Interviewer: The target is a bacterial protein of the carboxymuconolactone decarboxylase family: MPENENNRLKRGQAKLQEVDAEAATNVMLGLTDVAPDIATYIEEFAFGDIYSRSGLDLKQREMITVTSLLTQGDTAAQLAVHINGCLNVGLTKQEVVESFIQCLPYVGFPKVLNAVAVAKRVFASRK

The starting binder is a nanobody, numbered sequentially along its chain: EVQLLESGGGLVQPGGSLRLSCAASGRISSSSFMAWFRQAPGKERELVSEIFEAVYTLYADSVKGRFTISRDNSKNTLYLQMNSLKPEDTAVYYCNALRLGEFGPFDYWGQGTLVTVSS

A model of the two together, with the target as the first chain:
Amino acid sequence: MPENENNRLKRGQAKLQEVDAEAATNVMLGLTDVAPDIATYIEEFAFGDIYSRSGLDLKQREMITVTSLLTQGDTAAQLAVHINGCLNVGLTKQEVVESFIQCLPYVGFPKVLNAVAVAKRVFASRK
Amino acid sequence: EVQLLESGGGLVQPGGSLRLSCAASGRISSSSFMAWFRQAPGKERELVSEIFEAVYTLYADSVKGRFTISRDNSKNTLYLQMNSLKPEDTAVYYCNALRLGEFGPFDYWGQGTLVTVSS
Repeated sequence: MPENENNRLKRGQAKLQEVDAEAATNVMLGLTDVAPDIATYIEEFAFGDIYSRSGLDLKQREMITVTSLLTQGDTAAQLAVHINGCLNVGLTKQEVVESFIQCLPYVGFPKVLNAVAVAKRVFASRK
Repeated sequence: EVQLLESGGGLVQPGGSLRLSCAASGRISSSSFMAWFRQAPGKERELVSEIFEAVYTLYADSVKGRFTISRDNSKNTLYLQMNSLKPEDTAVYYCNALRLGEFGPFDYWGQGTLVTVSS
């Protein structure tokens, strides 16, 4: 049976708070004037549906997310949000860096070095 | 190539305000983070605040609620509004642009502007 829209939104909001409450607020505020429906899709679909599936835990999901964003490139803001999310859900700084190193044979040095540069900035903010 | 020039530093009493500006010459990519760092005498340089377009901002805990970062793309200028200044805010403030490109990352740094908070 299809899940009602209110449950997906509430679950997504709670999951997003668990991953990165501060960054979620910044993204939502940036979308309110122009594309509020995109903010809803982020909450309902990305976090309410995908991040809330039982097959992987949040550490595994954040690791996949940051390596996917690294691979895509041109995703610096989203990458920063999700590197912060990695730390919030319990990955260590070393585990984040190792996940980037794992990408080297498949994506090359420039994209990995870009991701490491973003990670250094996020790490510096989390004294 | 990008060149960054800070201005707006000076001497101010505790509780006062200053507005720092960073004028950029040259092309700043939309995929760049811009930031303010500061370095107090005898201390390591630390991130104060950063901004990526209108989507992402970050503040060090020590300045939250007192400092506001903003960017005017039409003037190619980064700002830092500093309110309720404290003696511990005394430092040289550096403008930074982190460009992420096809060939990897590159940091651009300004020369710095001195902010002194003292009675």

Where do they meet?

Designer: On a mostly helical surface: target stretches E22 to V27, A76 to N84 and P110 to R126, plus loop residues D20, D74 and K127. The binder's E50 and D107 form salt bridges with target R121. Every structure and outcome here is computed, not measured. Each design builds on the running best, and its substitutions are dropped unless I say otherwise.

Interviewer: Take F33→T in CDR1 with G104→F in CDR3. F33 lies against target A76, A80 and V118, while G104 grazes P110 and N114.

Designer: This design is predicted to bind better and becomes the running best. T33 only brushes target R121, and F104 meets L113. The binder's F52 trades target A76 for A80, V118 and R121, perhaps using room the old ring vacates. This design alone can't apportion the credit.

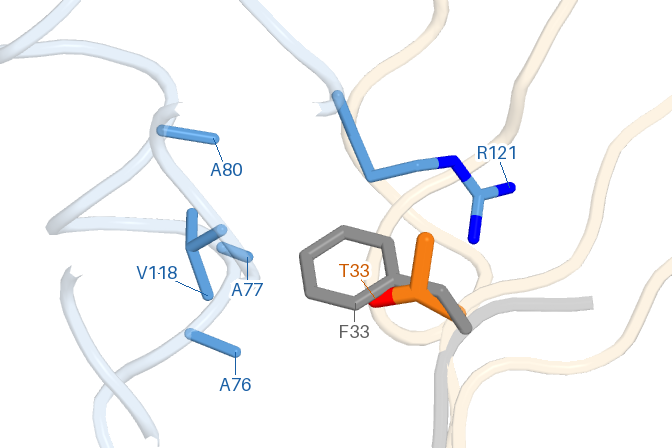
F33→T near target A76, A80, V118 and R121, with the old side chain gray, the new one orange and target residues blue. Here and below, any dashes link polar atoms that lie close in one sampled model; the text counts only contacts that most of the models share.

Interviewer: What about E53→M and T57→Y in CDR2? E53 hydrogen-bonds to the backbone of target A76 and A77, and T57 to N26.

Designer: The modelled interaction gets weaker. M53 still touches both alanines but loses the hydrogen bonds. Y57 rests against N26, keeping only its backbone bond. Losing those polar links may be the cost.

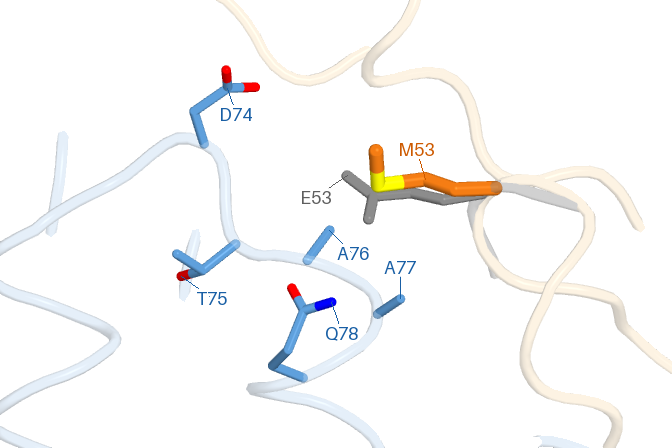
E53→M beside target A76, A77 and Q78.

Interviewer: And T33→R with F52→Y? T33 skims target R121, and F52, in CDR2, covers A77, A80, V118, R121 and V122.

Designer: That is a far poorer predicted binder, with no reliable placement on the target, so I can't describe new contacts. A long, positive side chain near target R121 could crowd and repel it, though that is conjecture.

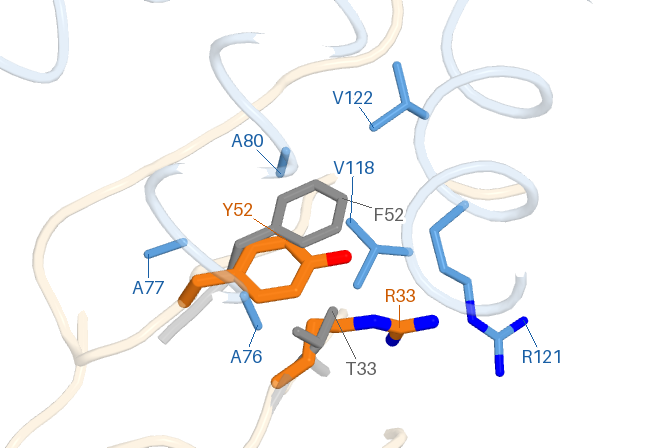
T33→R and F52→Y with target A76, A80, V118 and R121.

Interviewer: Suppose F104→G restores the glycine, removing the ring that sits on target L113.

Designer: The modelled interaction gets stronger, and this becomes the running best. G104 only grazes target P110 and N114, while the binder's L47 and L58 now reach R121, and F52 regains A76 but leaves R121 and V122. Glycine's flexibility may let the loop settle. Only F33→T now differs from the start, so it is favorable by itself in the predictions.

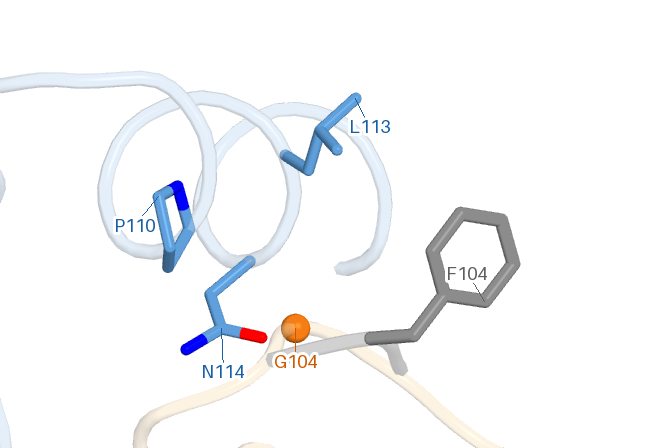
F104→G near target P110, L113 and N114.

Interviewer: How do A54→N and V55→G fare in CDR2? A54 has no consistent target contact, and V55 scarcely reaches N26.

Designer: The pair is computed to be favorable, and both enter the running best. N54 lies against target V27 and A77, while G55 remains marginal to N26. Asparagine adds reach and glycine may ease the turn, but their contributions can't be separated.

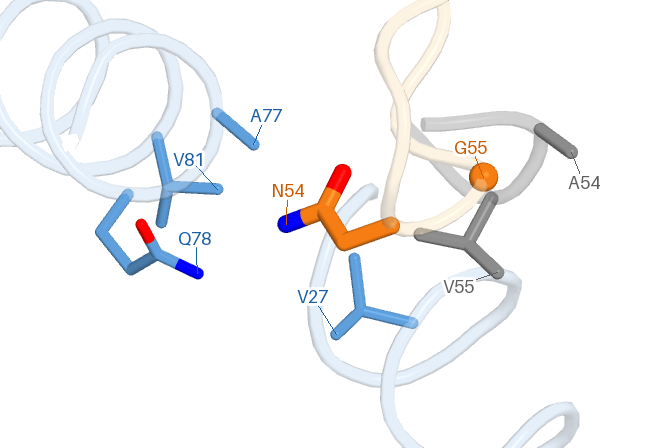
A54→N and V55→G near target V27, A77 and V81, with the old binder laid onto the new pose.

Interviewer: Consider F52→Y with L100→A in CDR3. F52 rests on target A76, A77 and A80, and L100 on N114.

Designer: It is predicted to bind far worse. Both new residues keep the same partners, so the contacts don't explain it. Alanine may cover N114 less fully, or tyrosine's hydroxyl may be awkward among the alanines.

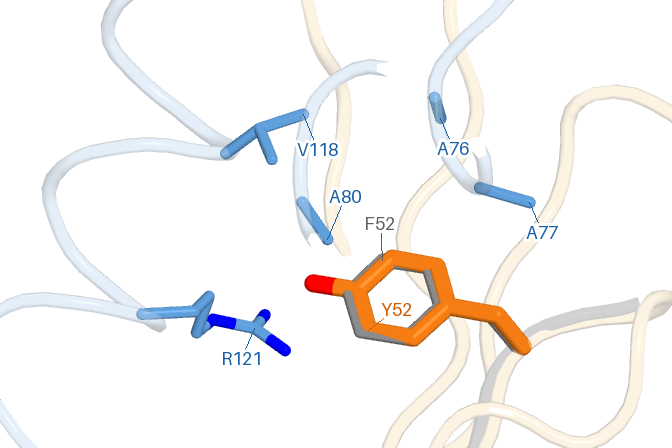
F52→Y against target A76, A77 and A80.

Interviewer: What if F52→Y, on that same alanine patch, comes with E53→S? E53 now only brushes target A77.

Designer: Predicted binding is about the same. Y52 keeps the patch, and S53 stays peripheral. Tyrosine can evidently fit here, which casts suspicion on L100→A in the previous design without isolating it.

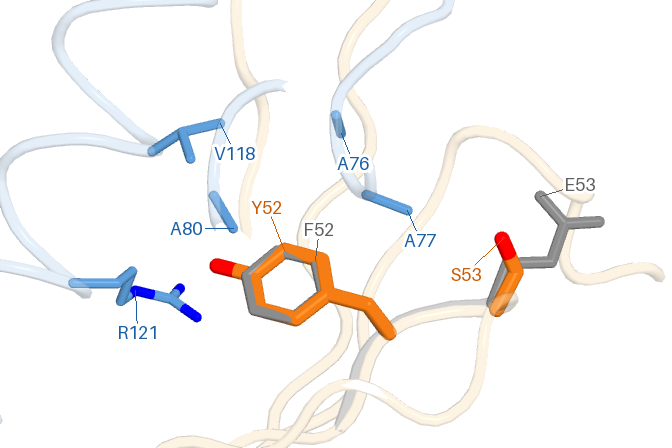
F52→Y and E53→S near target A76, A77 and A80.

Interviewer: D107 in CDR3 forms a salt bridge with target R121. What does D107→E do?

Designer: The modelled interaction hardly changes. E107 keeps the bridge, and the binder's L98 picks up target A117. The charge probably matters more than the exact length.

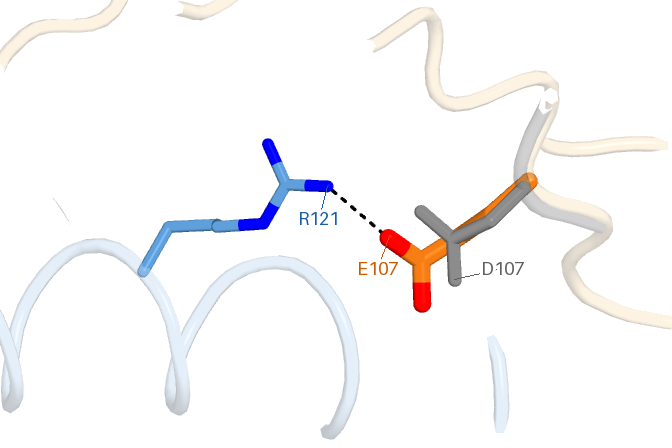
D107→E beside target R121.

Interviewer: And F103→A, where the CDR3 ring just skims target P110?

Designer: It is an equally good predicted binder, near enough. A103 skims P110 too, suggesting the ring contributes little.

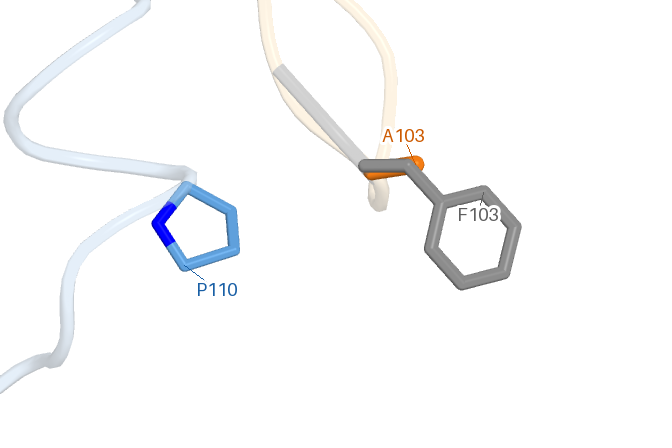
F103→A near target P110.

Interviewer: L98 in CDR3 leans on target R121. How about L98→F?

Designer: That is computed to be strongly unfavorable. F98 adds target A117, but the binder's L47 and L58 lose R121, with L47 moving to S125, and F52 loses A76. The larger ring seems to disturb the fit around the arginine, outweighing its extra contact.

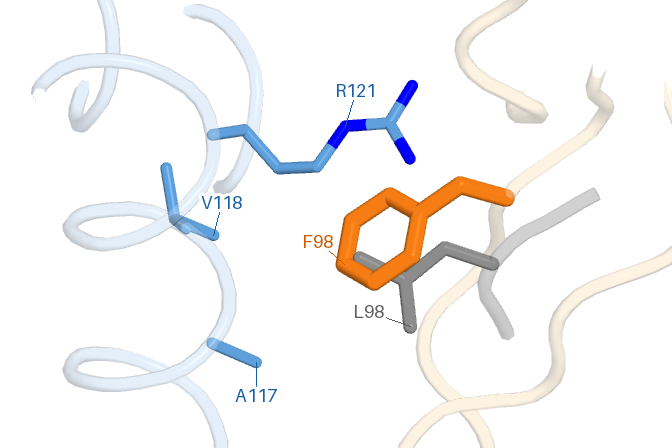
L98→F beside target A117, V118 and R121.

Interviewer: Now combine F52→Y and F103→A, at the target's alanine patch and the fringe of P110 respectively.

Designer: Predicted binding stays level, and both keep their contacts. Since F103→A is neutral alone, tyrosine at 52 again looks tolerated.

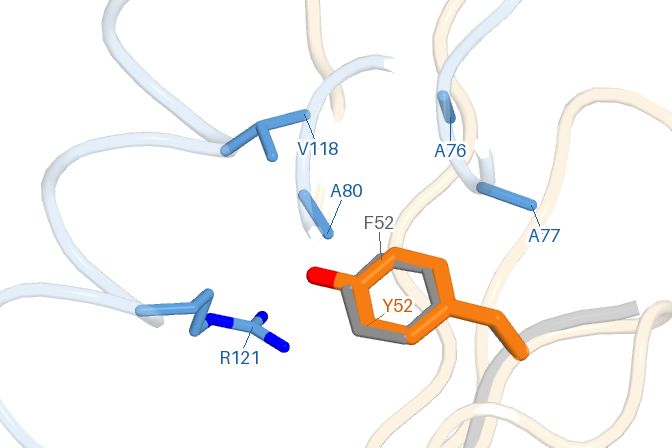
F52→Y near target A76, A80 and V118.

Interviewer: E102→R reverses a charge in CDR3, where E102 makes only glancing contact with target P110.

Designer: The modelled interaction is essentially unchanged. R102 is just as peripheral, so this side chain probably faces solvent.

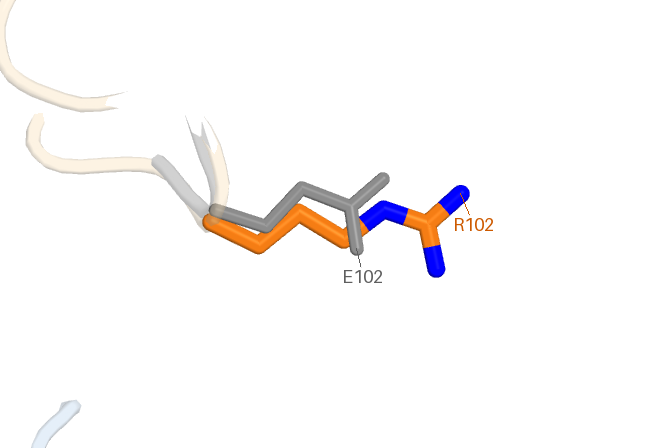
E102→R, with no target residue close enough to be drawn.

Interviewer: What of Y56→M in CDR2? Y56 hydrogen-bonds to target D20 and N84, and nestles among D20, E22, A23, V27, A80 and V81.

Designer: The design is predicted to bind much worse. M56 touches only target A77 and V81, without the hydrogen bonds. The binder's N54, L58 and D61 lose A77, R121 and K127 respectively, and a new salt bridge from binder K64 to target E22 doesn't compensate. Tyrosine likely suits this pocket because its ring fills the nonpolar space while its hydroxyl reaches polar partners.

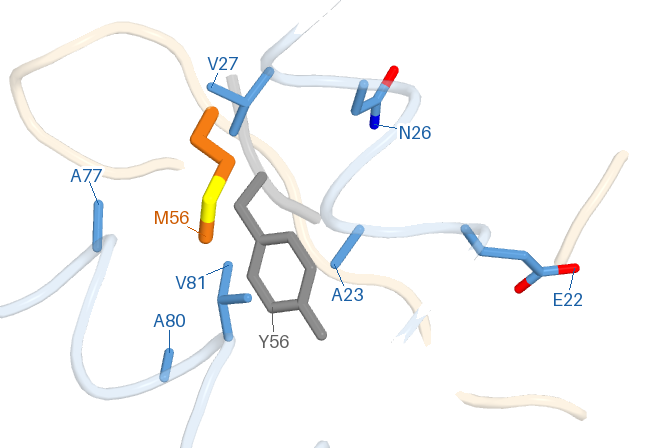
Y56→M among target E22, A23, V27, A77, A80 and V81.

Interviewer: Does F103→L matter, given F103's faint contact with target P110?

Designer: It is computed to be roughly neutral. L103 is equally marginal, which fits the alanine result: size seems unimportant here.

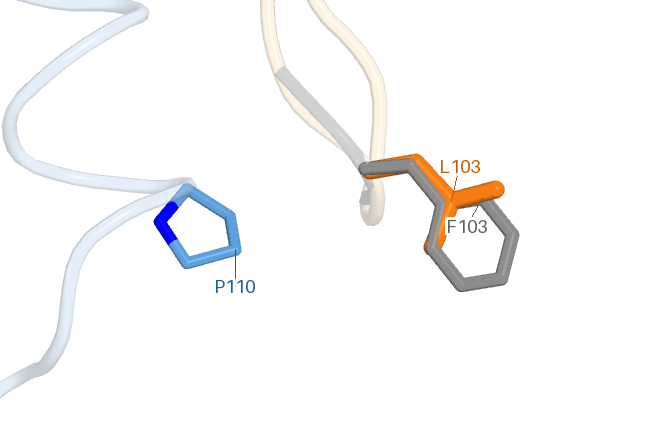
F103→L near target P110.

Interviewer: Take F52→L with P105→N. F52 covers target A76, A77 and A80, and P105, in CDR3, sits against L113, N114 and A117.

Designer: The modelled interaction gets much weaker. L52 loses A76, N105 barely reaches proline's partners, and the binder's L47 and L58 leave target R121. Either substitution could be responsible: leucine lacks the broad ring, and asparagine lacks proline's rigidity and nonpolar surface.

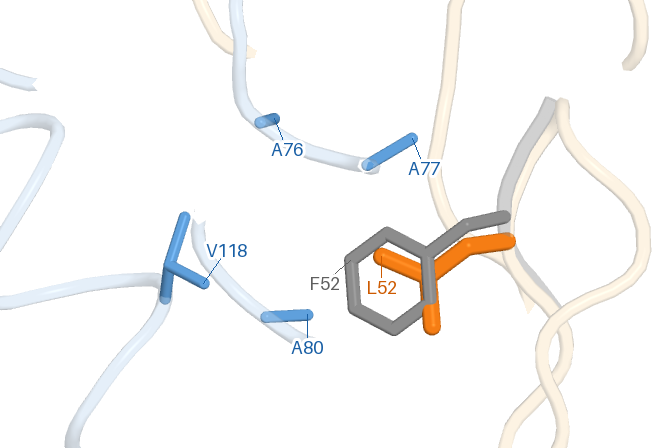
F52→L beside target A76, A77 and A80.

Interviewer: How about L58→I with G104→N? L58, in CDR2, spans target R121, V122 and S125, and G104 grazes P110 and N114.

Designer: This is a poorer predicted binder. I58 loses V122, N104 only brushes L113, and the binder's D61 leaves target K127. Isoleucine's earlier branching may shorten its reach, or the loop may miss its glycine.

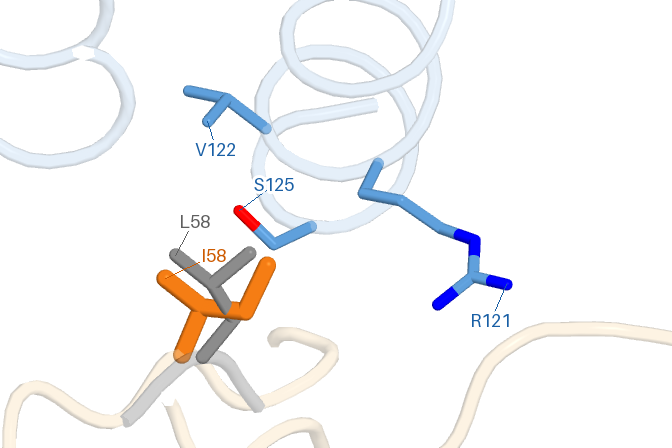
L58→I beside target R121, V122 and S125.

Interviewer: And L58→I, on that same stretch, with L100→F, where L100 rests on target N114?

Designer: It is predicted to bind worse. F100 extends to target A76 and V118 as well, but I58 again loses V122. The shared L58→I is a reasonable suspect, though it never appears alone.

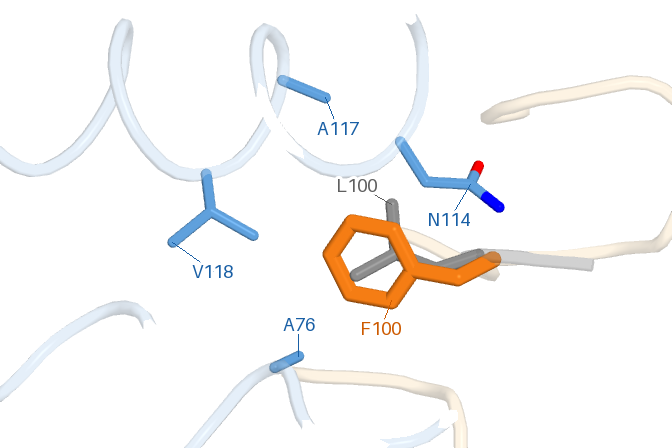
L100→F among target A76, N114 and V118.

Interviewer: What happens with L98→F and G104→I? L98 touches target R121, and G104 lies lightly by P110 and N114.

Designer: The pair is computed to be highly unfavorable. F98 gains A117, I104 finds no stable partner, the binder's L47 leaves target R121, and F52 loses A76 and A77. L98→F does similar damage alone, so it could account for this.

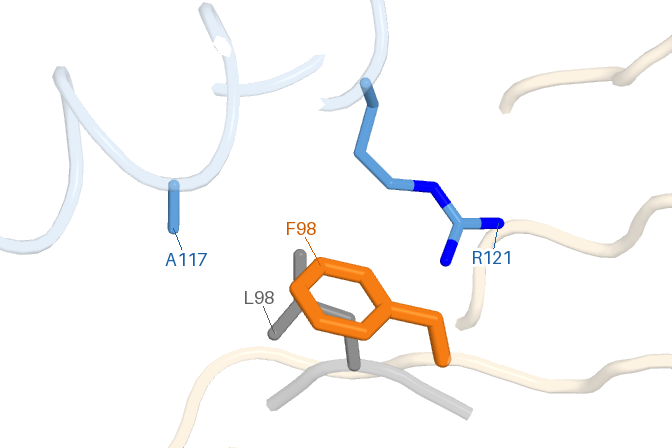
L98→F beside target A117 and R121.

Interviewer: Which design is best overall?

Designer: The one carrying F33→T, A54→N and V55→G, a far better predicted binder than the start, with a confidently modelled interface: EVQLLESGGGLVQPGGSLRLSCAASGRISSSSTMAWFRQAPGKERELVSEIFENGYTLYADSVKGRFTISRDNSKNTLYLQMNSLKPEDTAVYYCNALRLGEFGPFDYWGQGTLVTVSS

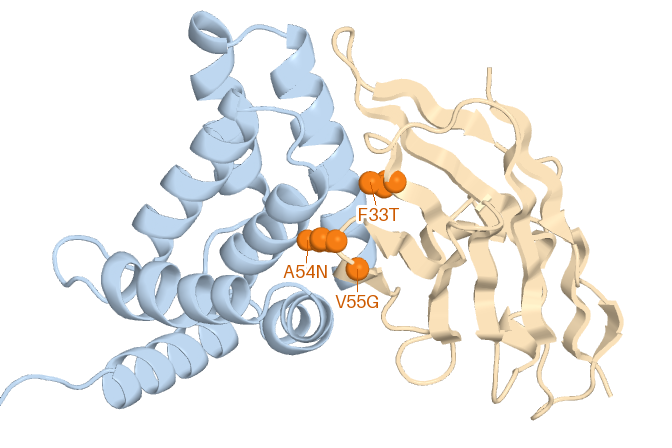
The whole final complex, target pale blue and binder pale orange, with side chains that differ from the start as orange spheres.

Interviewer: So what does this target want from a binder?

Designer: The predictions favor a close fit around target R121: acidic residues at binder positions 50 and 107, a hydrogen bond from N96, and nonpolar support from F37, L47, L58 and L98. They favor tyrosine at 56 to reach target D20 and N84, an aromatic ring at 52 over the alanine patch, and threonine over phenylalanine at 33. N54 with G55 suits the surface near target V27 and A77. In CDR3, they support keeping L100, G101 and P105 against the helix bearing target N114, and glycine at 104, while 102 and 103 tolerate change.

The clearest things to avoid are phenylalanine at 98 and methionine at 56. Arginine at 33, alanine at 100, isoleucine at 58, and the pairs M53 with Y57 and L52 with N105 are also suspect, though the predictions judge them only in combination.